# A minibinder against a bacterial surface repeat

The starting design is a 69-residue minibinder that rests three strands and a helix against the loops of its target, a bacterial surface protein 26-residue repeat from Eubacteriales, possibly one domain of the full protein.

Target sequence: MSTFFIPHQYKNLIFVPKNKESINLPEDVINIGDCAFEHCKDLNSISLPEGITSIGFRAFGNCSSLSSIELPGGLTEIERSVFSDCSSLSSIGLPEGLTSIGQYAFSNCSSLSSIELPEGLTEIERDVMWYKKS

Starting binder: MKRYVFIRARPVDPEDFENYEDVVGVFEVADDPEEPFDEEYIEEGIEALRRRLKGVEFEPEIEEVERDD

Folding the sequences together gives this model.
């Protein structure tokens, strides 16, 4: 009985280990699923594959050590709460094709003092940068 | 050289994935082949697959791959 060698494309990332300071992603990844990096509290940096076109709800929620991130150029939407509680995030690179930013996308990003908005942005949901007083 | 653990869902009914994209949990493991492999991450990845594929019966397939990414 022969085994067929079928190349896999690992397009959907749905989970990563939660105690890593850095995580390398294979270049196949197109979609970061909901909560994929949620509570990765030790993650301080990450390089996202250029082919990513979707980042799900709360994908980086509570990445409290993440200091900067460059979003891939094919991304057109930052979904609801994607970077909520990223309290160390001080720099974010938004792609030129971004057309919308979801509700609470940068909530409690207390280290994020300014964001350069791309020219094509047409929708900004309520409370994008909401924060909770202690 | 990077070493990855991929977890994908093999459907019990072969027609269940006819319309699905590939669905995988992905972890990076250490490049050192002697570094301990943490089975807790595999169990967490399988649970993430079960939540994503609600109602689809599957057997997890675990694949360790080395890549030069």
């Amino acid at each position: 009985m022969s085994t067929f060698f079928i190349p896999h494309q690992y397009k959907n990332l749905i989970f990563v280990p939660k105690n890593k300071e850095s995580i390398n992603l294979p270049e196949d990844v197109i979609n970061i699923g909901d909560c994929a990096f949620e509570h990765c509290k030790d993650l301080n940096s990450i390089s996202l594959p250029e082919g990513i076109t979707s980042i799900g709800f709360r994908a980086f929620g509570n990445c409290s050590s993440l200091s900067s991130i460059e979003l891939p150029g094919g991304l057109t939407e930052i979904e609801r709460s994607v970077f909520s509680d990223c309290s160390s995030l001080s720099s974010i690179g938004l792609p030129e094709g971004l057309t919308s930013i979801g509700q609470y996308a940068f909530s409690n990003c207390s280290s994020l003092s300014s964001i350069e908005l791309p020219e094509g942005l047409t929708e900004i949901e309520r409370d994008v940068m909401w924060y909770k007083k202690s | 050289m990077k070493r990855y653990v991929f977890i994908r869902a093999r459907p019990v009914d072969p027609e269940d994935f006819e319309n699905y994209e590939d669905v995988v949990g992905v972890f990076e493991v250490a490049d050192d082949p002697e570094e301990p492999f943490d089975e807790e991450y595999i169990e967490e990845g399988i649970e993430a697959l079960r939540r994503r594929l609600k109602g689809v019966e599957f057997e997890p397939e675990i694949e360790e791959v080395e890549r030069d990414d």

The binder's strands cover target Y10, L13, P17 and P26, while its second helix lies over target I14 and F15. All structures and binding effects here are computed estimates, and none has been measured. Replacements always refer to the binder, and each design is compared with the current lead, initially the starting design.

## The strands and the helix

What does V24→H/V26→W/E44→I do? Binder V24 touches target Y10, V26 meets target L13 and P26, and E44 lies against target F15. Predicted binding is reduced, and the model cannot place the binder reliably. Two rings replacing small valines may crowd the second strand.

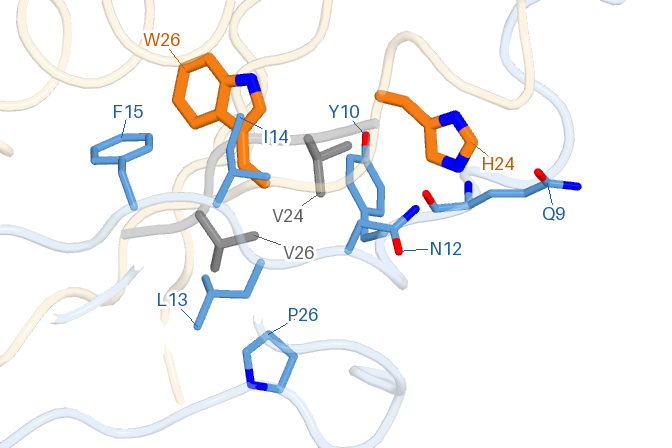
V26→W and V24→H near target Y10, L13 and P26, with old side chains gray, new ones orange and target residues blue. Each close-up shows one of several predicted models, with close polar atoms joined by dashes; the discussion ignores those that don't recur across predictions.

How does E44→V/R52→M fare? These helix residues rest on target F15 and I14, respectively. The pair reduces predicted binding and leaves the pose uncertain. Hydrophobic side chains would seem to suit such partners, so the old contacts do not explain the result.

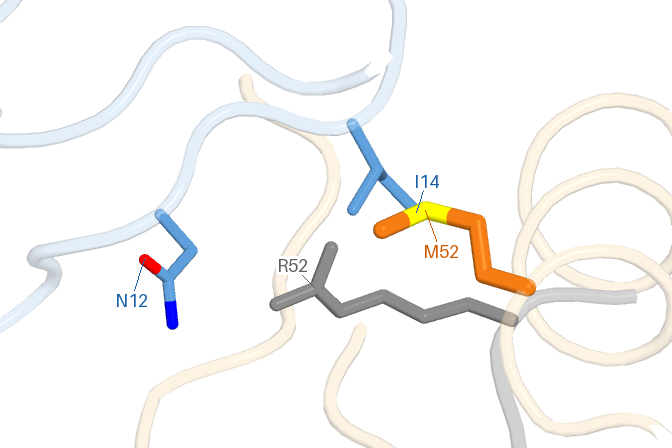
R52→M beside target N12 and I14.

What follows from K2→E/D22→V/R67→L? Binder K2 touches target N24, D22 grazes target Q9 and N12, and R67 lies on target Y10 while forming a salt bridge with target D28. Predicted binding is reduced, with no dependable arrangement. Leucine cannot form that salt bridge, which may contribute.

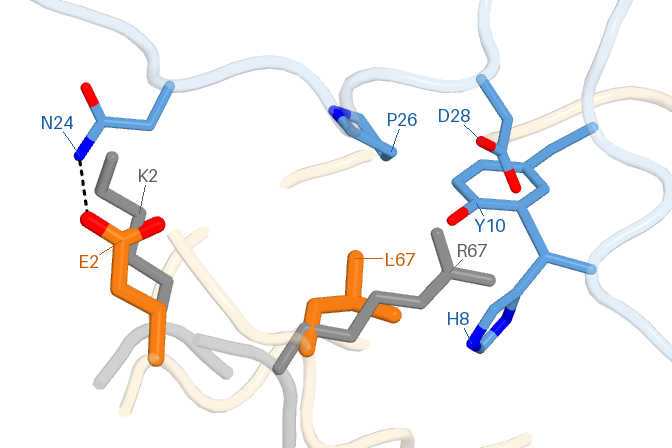
R67→L and K2→E with target Y10, N24 and D28.

What happens with Y4→D/F6→N? In the first strand, Y4 covers target L25 and P26, and F6 covers target Y10 and P26. The design has reduced predicted binding and no clear pose. Short polar side chains are probably poor substitutes for rings on this largely nonpolar patch.

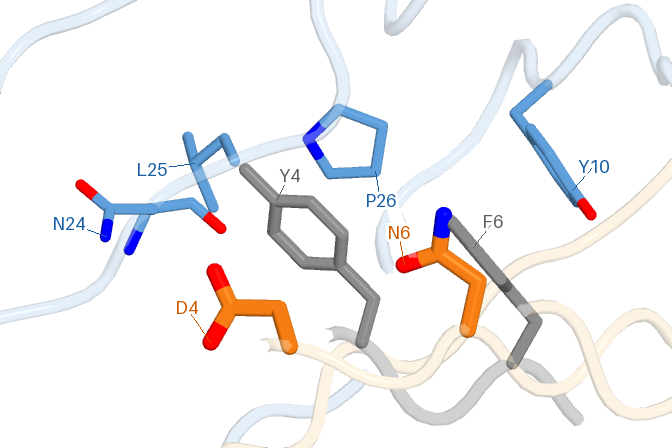
Y4→D and F6→N near target Y10, L25 and P26.

And F6→Y/E21→G/F27→M? Binder F6 meets target Y10 and P26, E21 has no lasting partner, and F27 sits on target P17. Predicted binding is reduced, and placement is doubtful. The added hydroxyl, the more flexible loop or the lost ring could each be responsible.

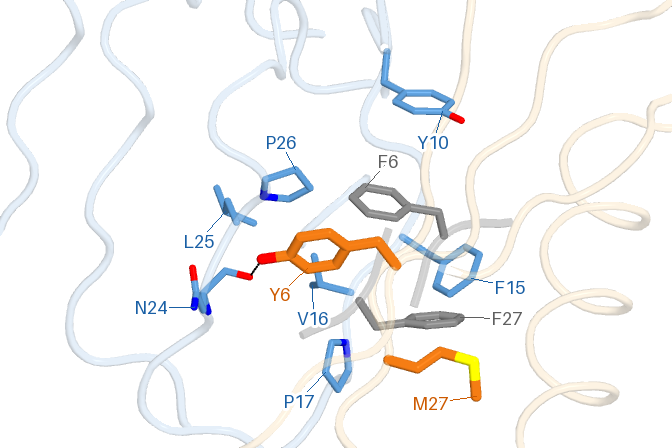
F6→Y and F27→M with target Y10, P17 and P26.

What is the effect of R8→Y/L49→G? Binder R8 touches and hydrogen-bonds to target H8, while helix residue L49 contacts target I14. Predicted binding comes out reduced, without a trustworthy pose. Glycine removes a hydrophobic side chain and tends to loosen helices, either of which could matter.

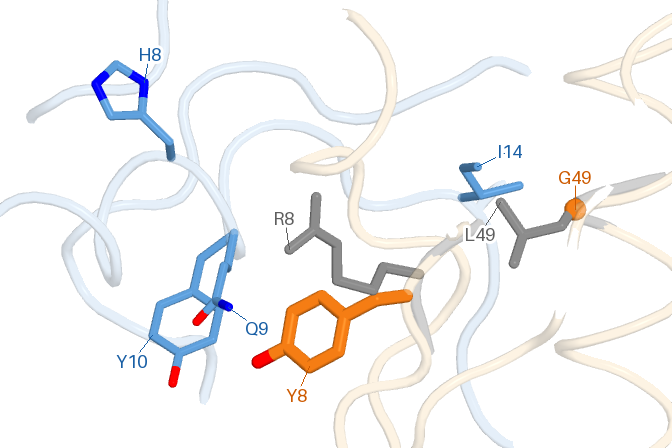
R8→Y and L49→G near target H8 and I14.

How does the complex respond to Y4→W/V26→I/R67→N? Binder Y4 and V26 share target P26 and also reach target L25 and L13, respectively; R67 meets target Y10 and D28. The replacements reduce predicted binding and yield no convincing complex. A larger ring or the lost charge pair might be the cause.

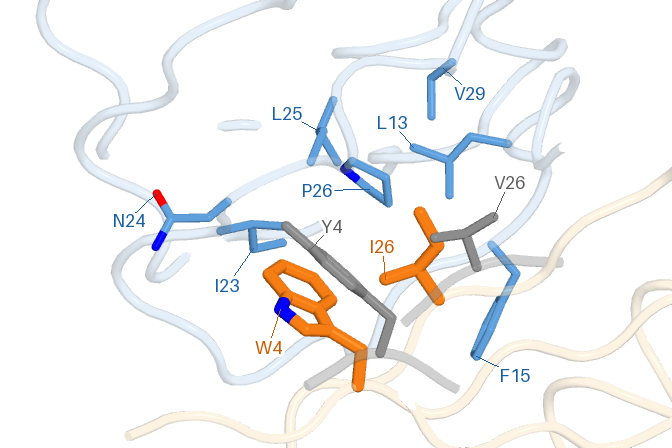
V26→I and Y4→W near target L13, L25 and P26.

What about Y4→L/D22→Y? Binder Y4 lies across target L25 and P26, and D22 only brushes target Q9 and N12. Predicted binding is reduced, and the binder's position is unresolved. Leucine keeps the hydrophobic character but loses the flat ring, while tyrosine may be too bulky for the loop.

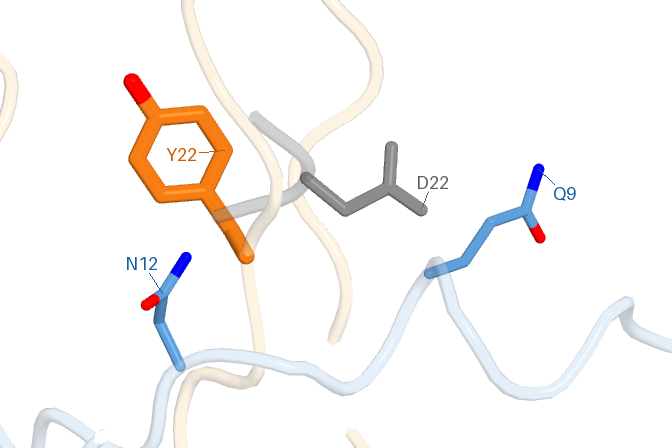
D22→Y beside target Q9 and N12.

Where does Y4→F/E44→R lead? Binder Y4 contacts target L25 and P26, and E44 contacts target F15. The result is reduced predicted binding with an unreliable pose. Phenylalanine preserves the ring, so the missing hydroxyl or the helix's reversed charge may be involved.

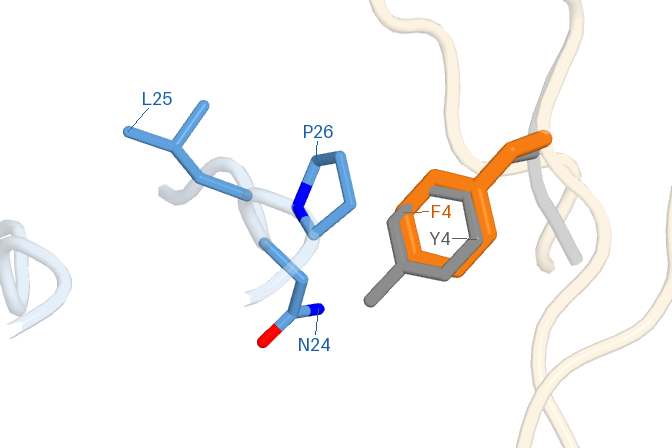
Y4→F near target N24, L25 and P26.

What comes of F6→M/E44→V? Binder F6 leans on target Y10 and P26, and E44 on target F15. Predicted binding is reduced, with no settled placement. Methionine lacks an aromatic face and valine is a poor helix former, but their effects cannot be separated.

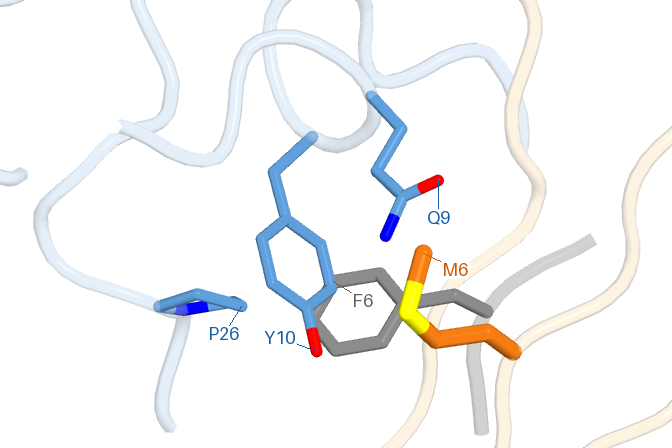
F6→M with target Y10 and P26.

## The second strand and its neighbours

How does E28→R/L49→R change things? Binder E28 touches and hydrogen-bonds to target N24, and L49 rests on target I14. Predicted binding is greatly reduced, and no credible pose emerges. Arginine at 49 plausibly puts charge on a hydrophobic contact, while arginine at 28 could repel nearby target K20.

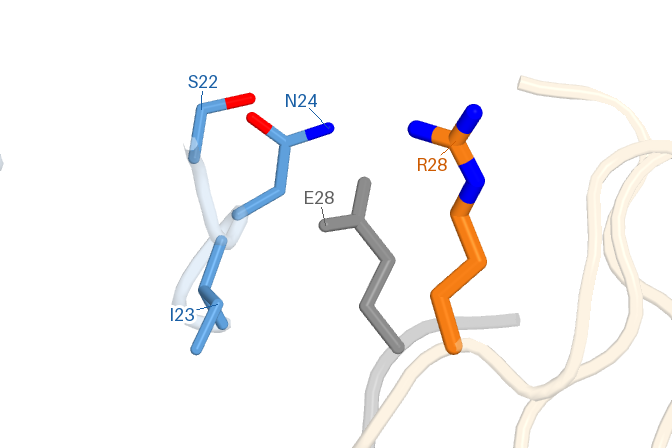
E28→R beside target S22, I23 and N24.

What does V26→L/F27→V/E28→D do? These consecutive binder residues contact target L13 and P26, target P17, and target N24, respectively. Predicted binding is greatly improved, and this design becomes the current lead.

Binder L26 now touches target V16 and P17, and its backbone hydrogen-bonds to the backbone of target F15. Binder V27 lies on target F15, and D28 forms a salt bridge with target K20. Binder Y41 gains target F15 and K18 but loses its hydrogen bond to target N19. The strand appears to fit more closely along the target backbone, though no single replacement can take the credit.

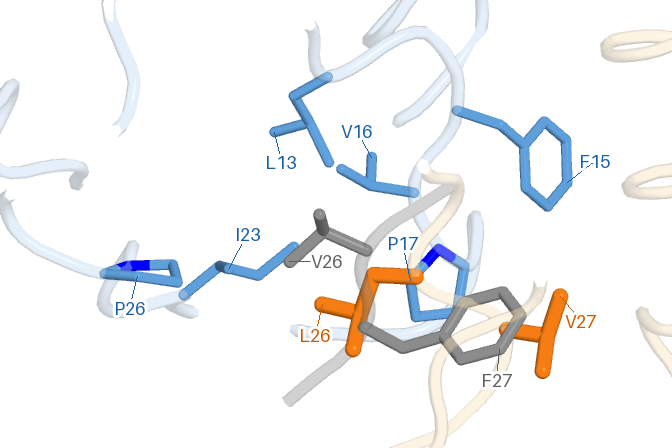
V26→L and F27→V with target F15, V16 and P17.

Building on that lead, how does F6→I/V23→A/V29→D fare? Binder F6 covers target Y10 and P26, V23 touches target I14, and the backbone of V29 hydrogen-bonds to target K20. Predicted binding is sharply reduced, and the pose becomes uncertain. Shrinking two hydrophobic side chains may weaken packing, and the new charge could also play a part.

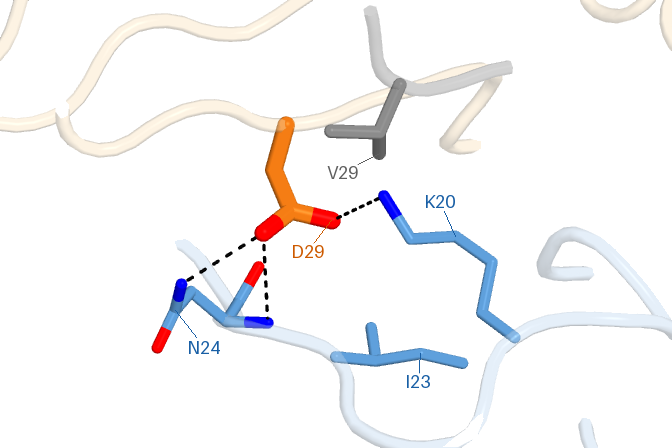
V29→D near target K20, I23 and N24.

What happens with D22→W/L49→F/V65→Y? In the current lead, D22 touches target K11 and pairs its backbone with target N12. Binder L49 meets target I14, and V65 skims target Y10. The design shows greatly reduced predicted binding and cannot be placed with confidence. Three added aromatics may be more than this interface can accommodate.

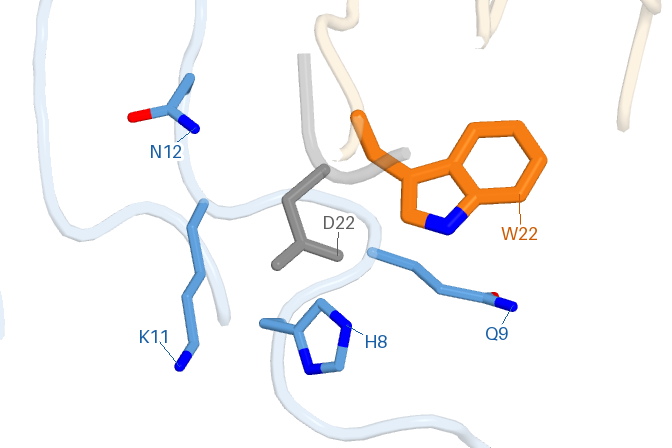
D22→W beside target K11 and N12.

## The helix over the second strand

What follows from V29→D/R52→G/V65→Y? Binder V29 makes a backbone hydrogen bond to target K20, R52 rests on target I14, and V65 has slight contact with target Y10. Predicted binding is reduced by a wide margin.

Binder D29 forms a salt bridge with target K20 and hydrogen-bonds to target N24, Y65 covers target Y10 and P26, and G52 has no stable contact. Losing the packing at 52 or loosening the helix may outweigh those gains. However, V29→D and V65→Y each appear in another poorly scoring design, so they remain suspects too.

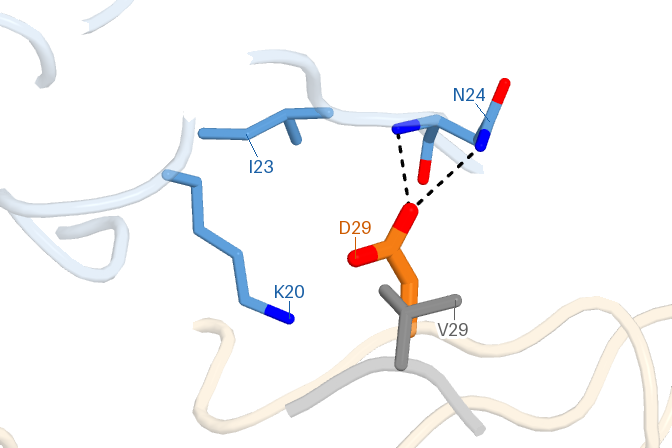
V29→D near target K20 and N24, with the old binder laid onto the new pose.

And G25→A/R52→D? Binder G25 lightly touches target L13, I14 and F15, while R52 lies against target I14. The pair improves predicted binding and is carried forward as the current lead.

Binder A25 now packs against target F15, and D52 keeps the contact with target I14. Alanine's methyl group plausibly fills a small gap and steadies the strand. The contacts reveal no separate benefit from aspartate, and neither replacement is tested alone.

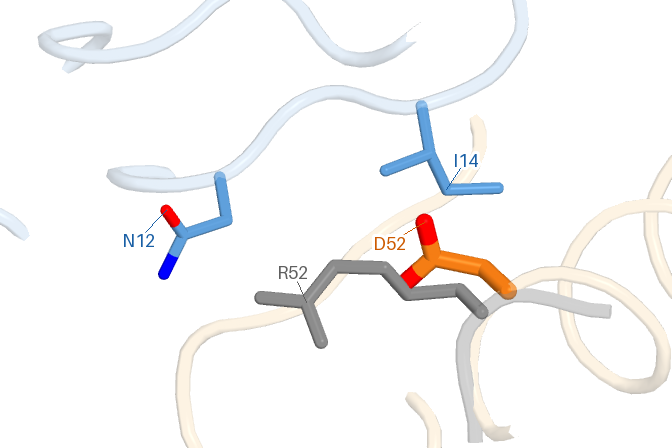
R52→D beside target N12 and I14.

What is the effect of K2→R/A25→L/V27→F? Binder K2 touches target N24, and both A25 and V27 rest on target F15. Predicted binding is strongly reduced.

Binder R2 adds a hydrogen bond to target N24, L25 reaches target I14 and F15, F27 stays on target F15, and L26 gains target L13. Yet binder R8 loses its hydrogen bond to the backbone of target Q9, and V23 loses target N12. The backbone pairing of binder D22 with target N12 gives way to a different hydrogen bond. The extra bulk may push the strand out of position.

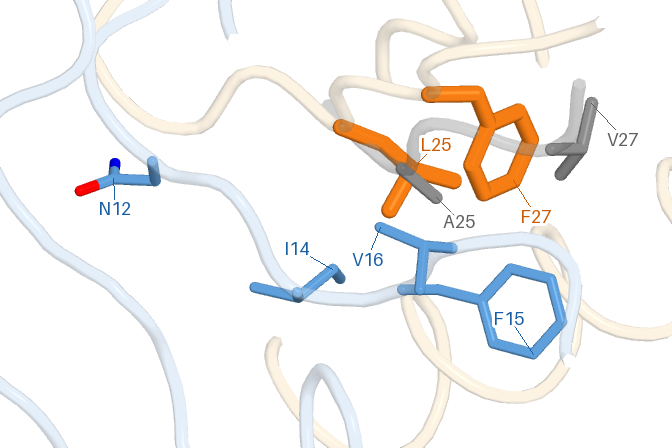
A25→L and V27→F near target I14 and F15, with the old binder laid onto the new pose.

## The whole interface

The best design carries G25→A/V26→L/F27→V/E28→D/R52→D. Its predicted binding is greatly improved over the start, and its interface is modelled with confidence.

Final binder: MKRYVFIRARPVDPEDFENYEDVVALVDVADDPEEPFDEEYIEEGIEALRRDLKGVEFEPEIEEVERDD

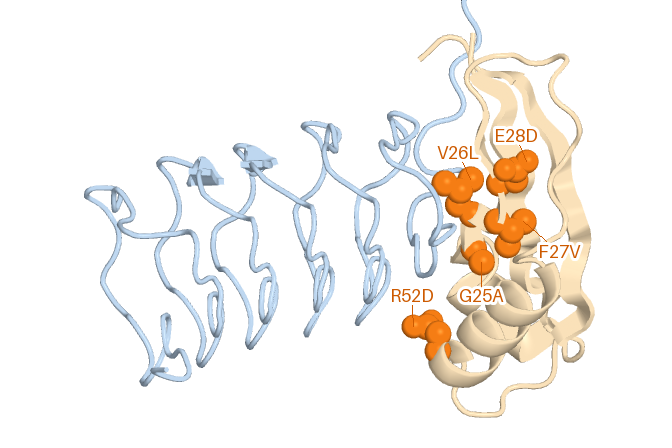
The final complex, with the target pale blue, the binder pale orange and side chains that differ from the start as orange spheres.

The predictions favor a binder whose second strand runs along target N12 to F15, held by backbone hydrogen bonds from binder D22, V24 and L26. They favor small side chains at binder 25 and 27 against target F15, leucine at 26 against target V16 and P17, and aspartate at 28 facing target K20.

Around that strand, the favored design keeps aromatic Y4 and F6 over target P26, with F6 also on target Y10, and Y41 across target F15 and P17 to N19. Hydrophobic V23 and L49 cover target I14, as does D52, while E44 and A48 meet target F15. At the edge, binder E63 hydrogen-bonds to target Y10 and R67 pairs with target D28.

The predictions argue against bulky side chains in the middle of the second strand, glycine in the helix, and removing the first strand's rings or the salt bridges. Because every design combines replacements, these preferences apply most safely to the combinations tried.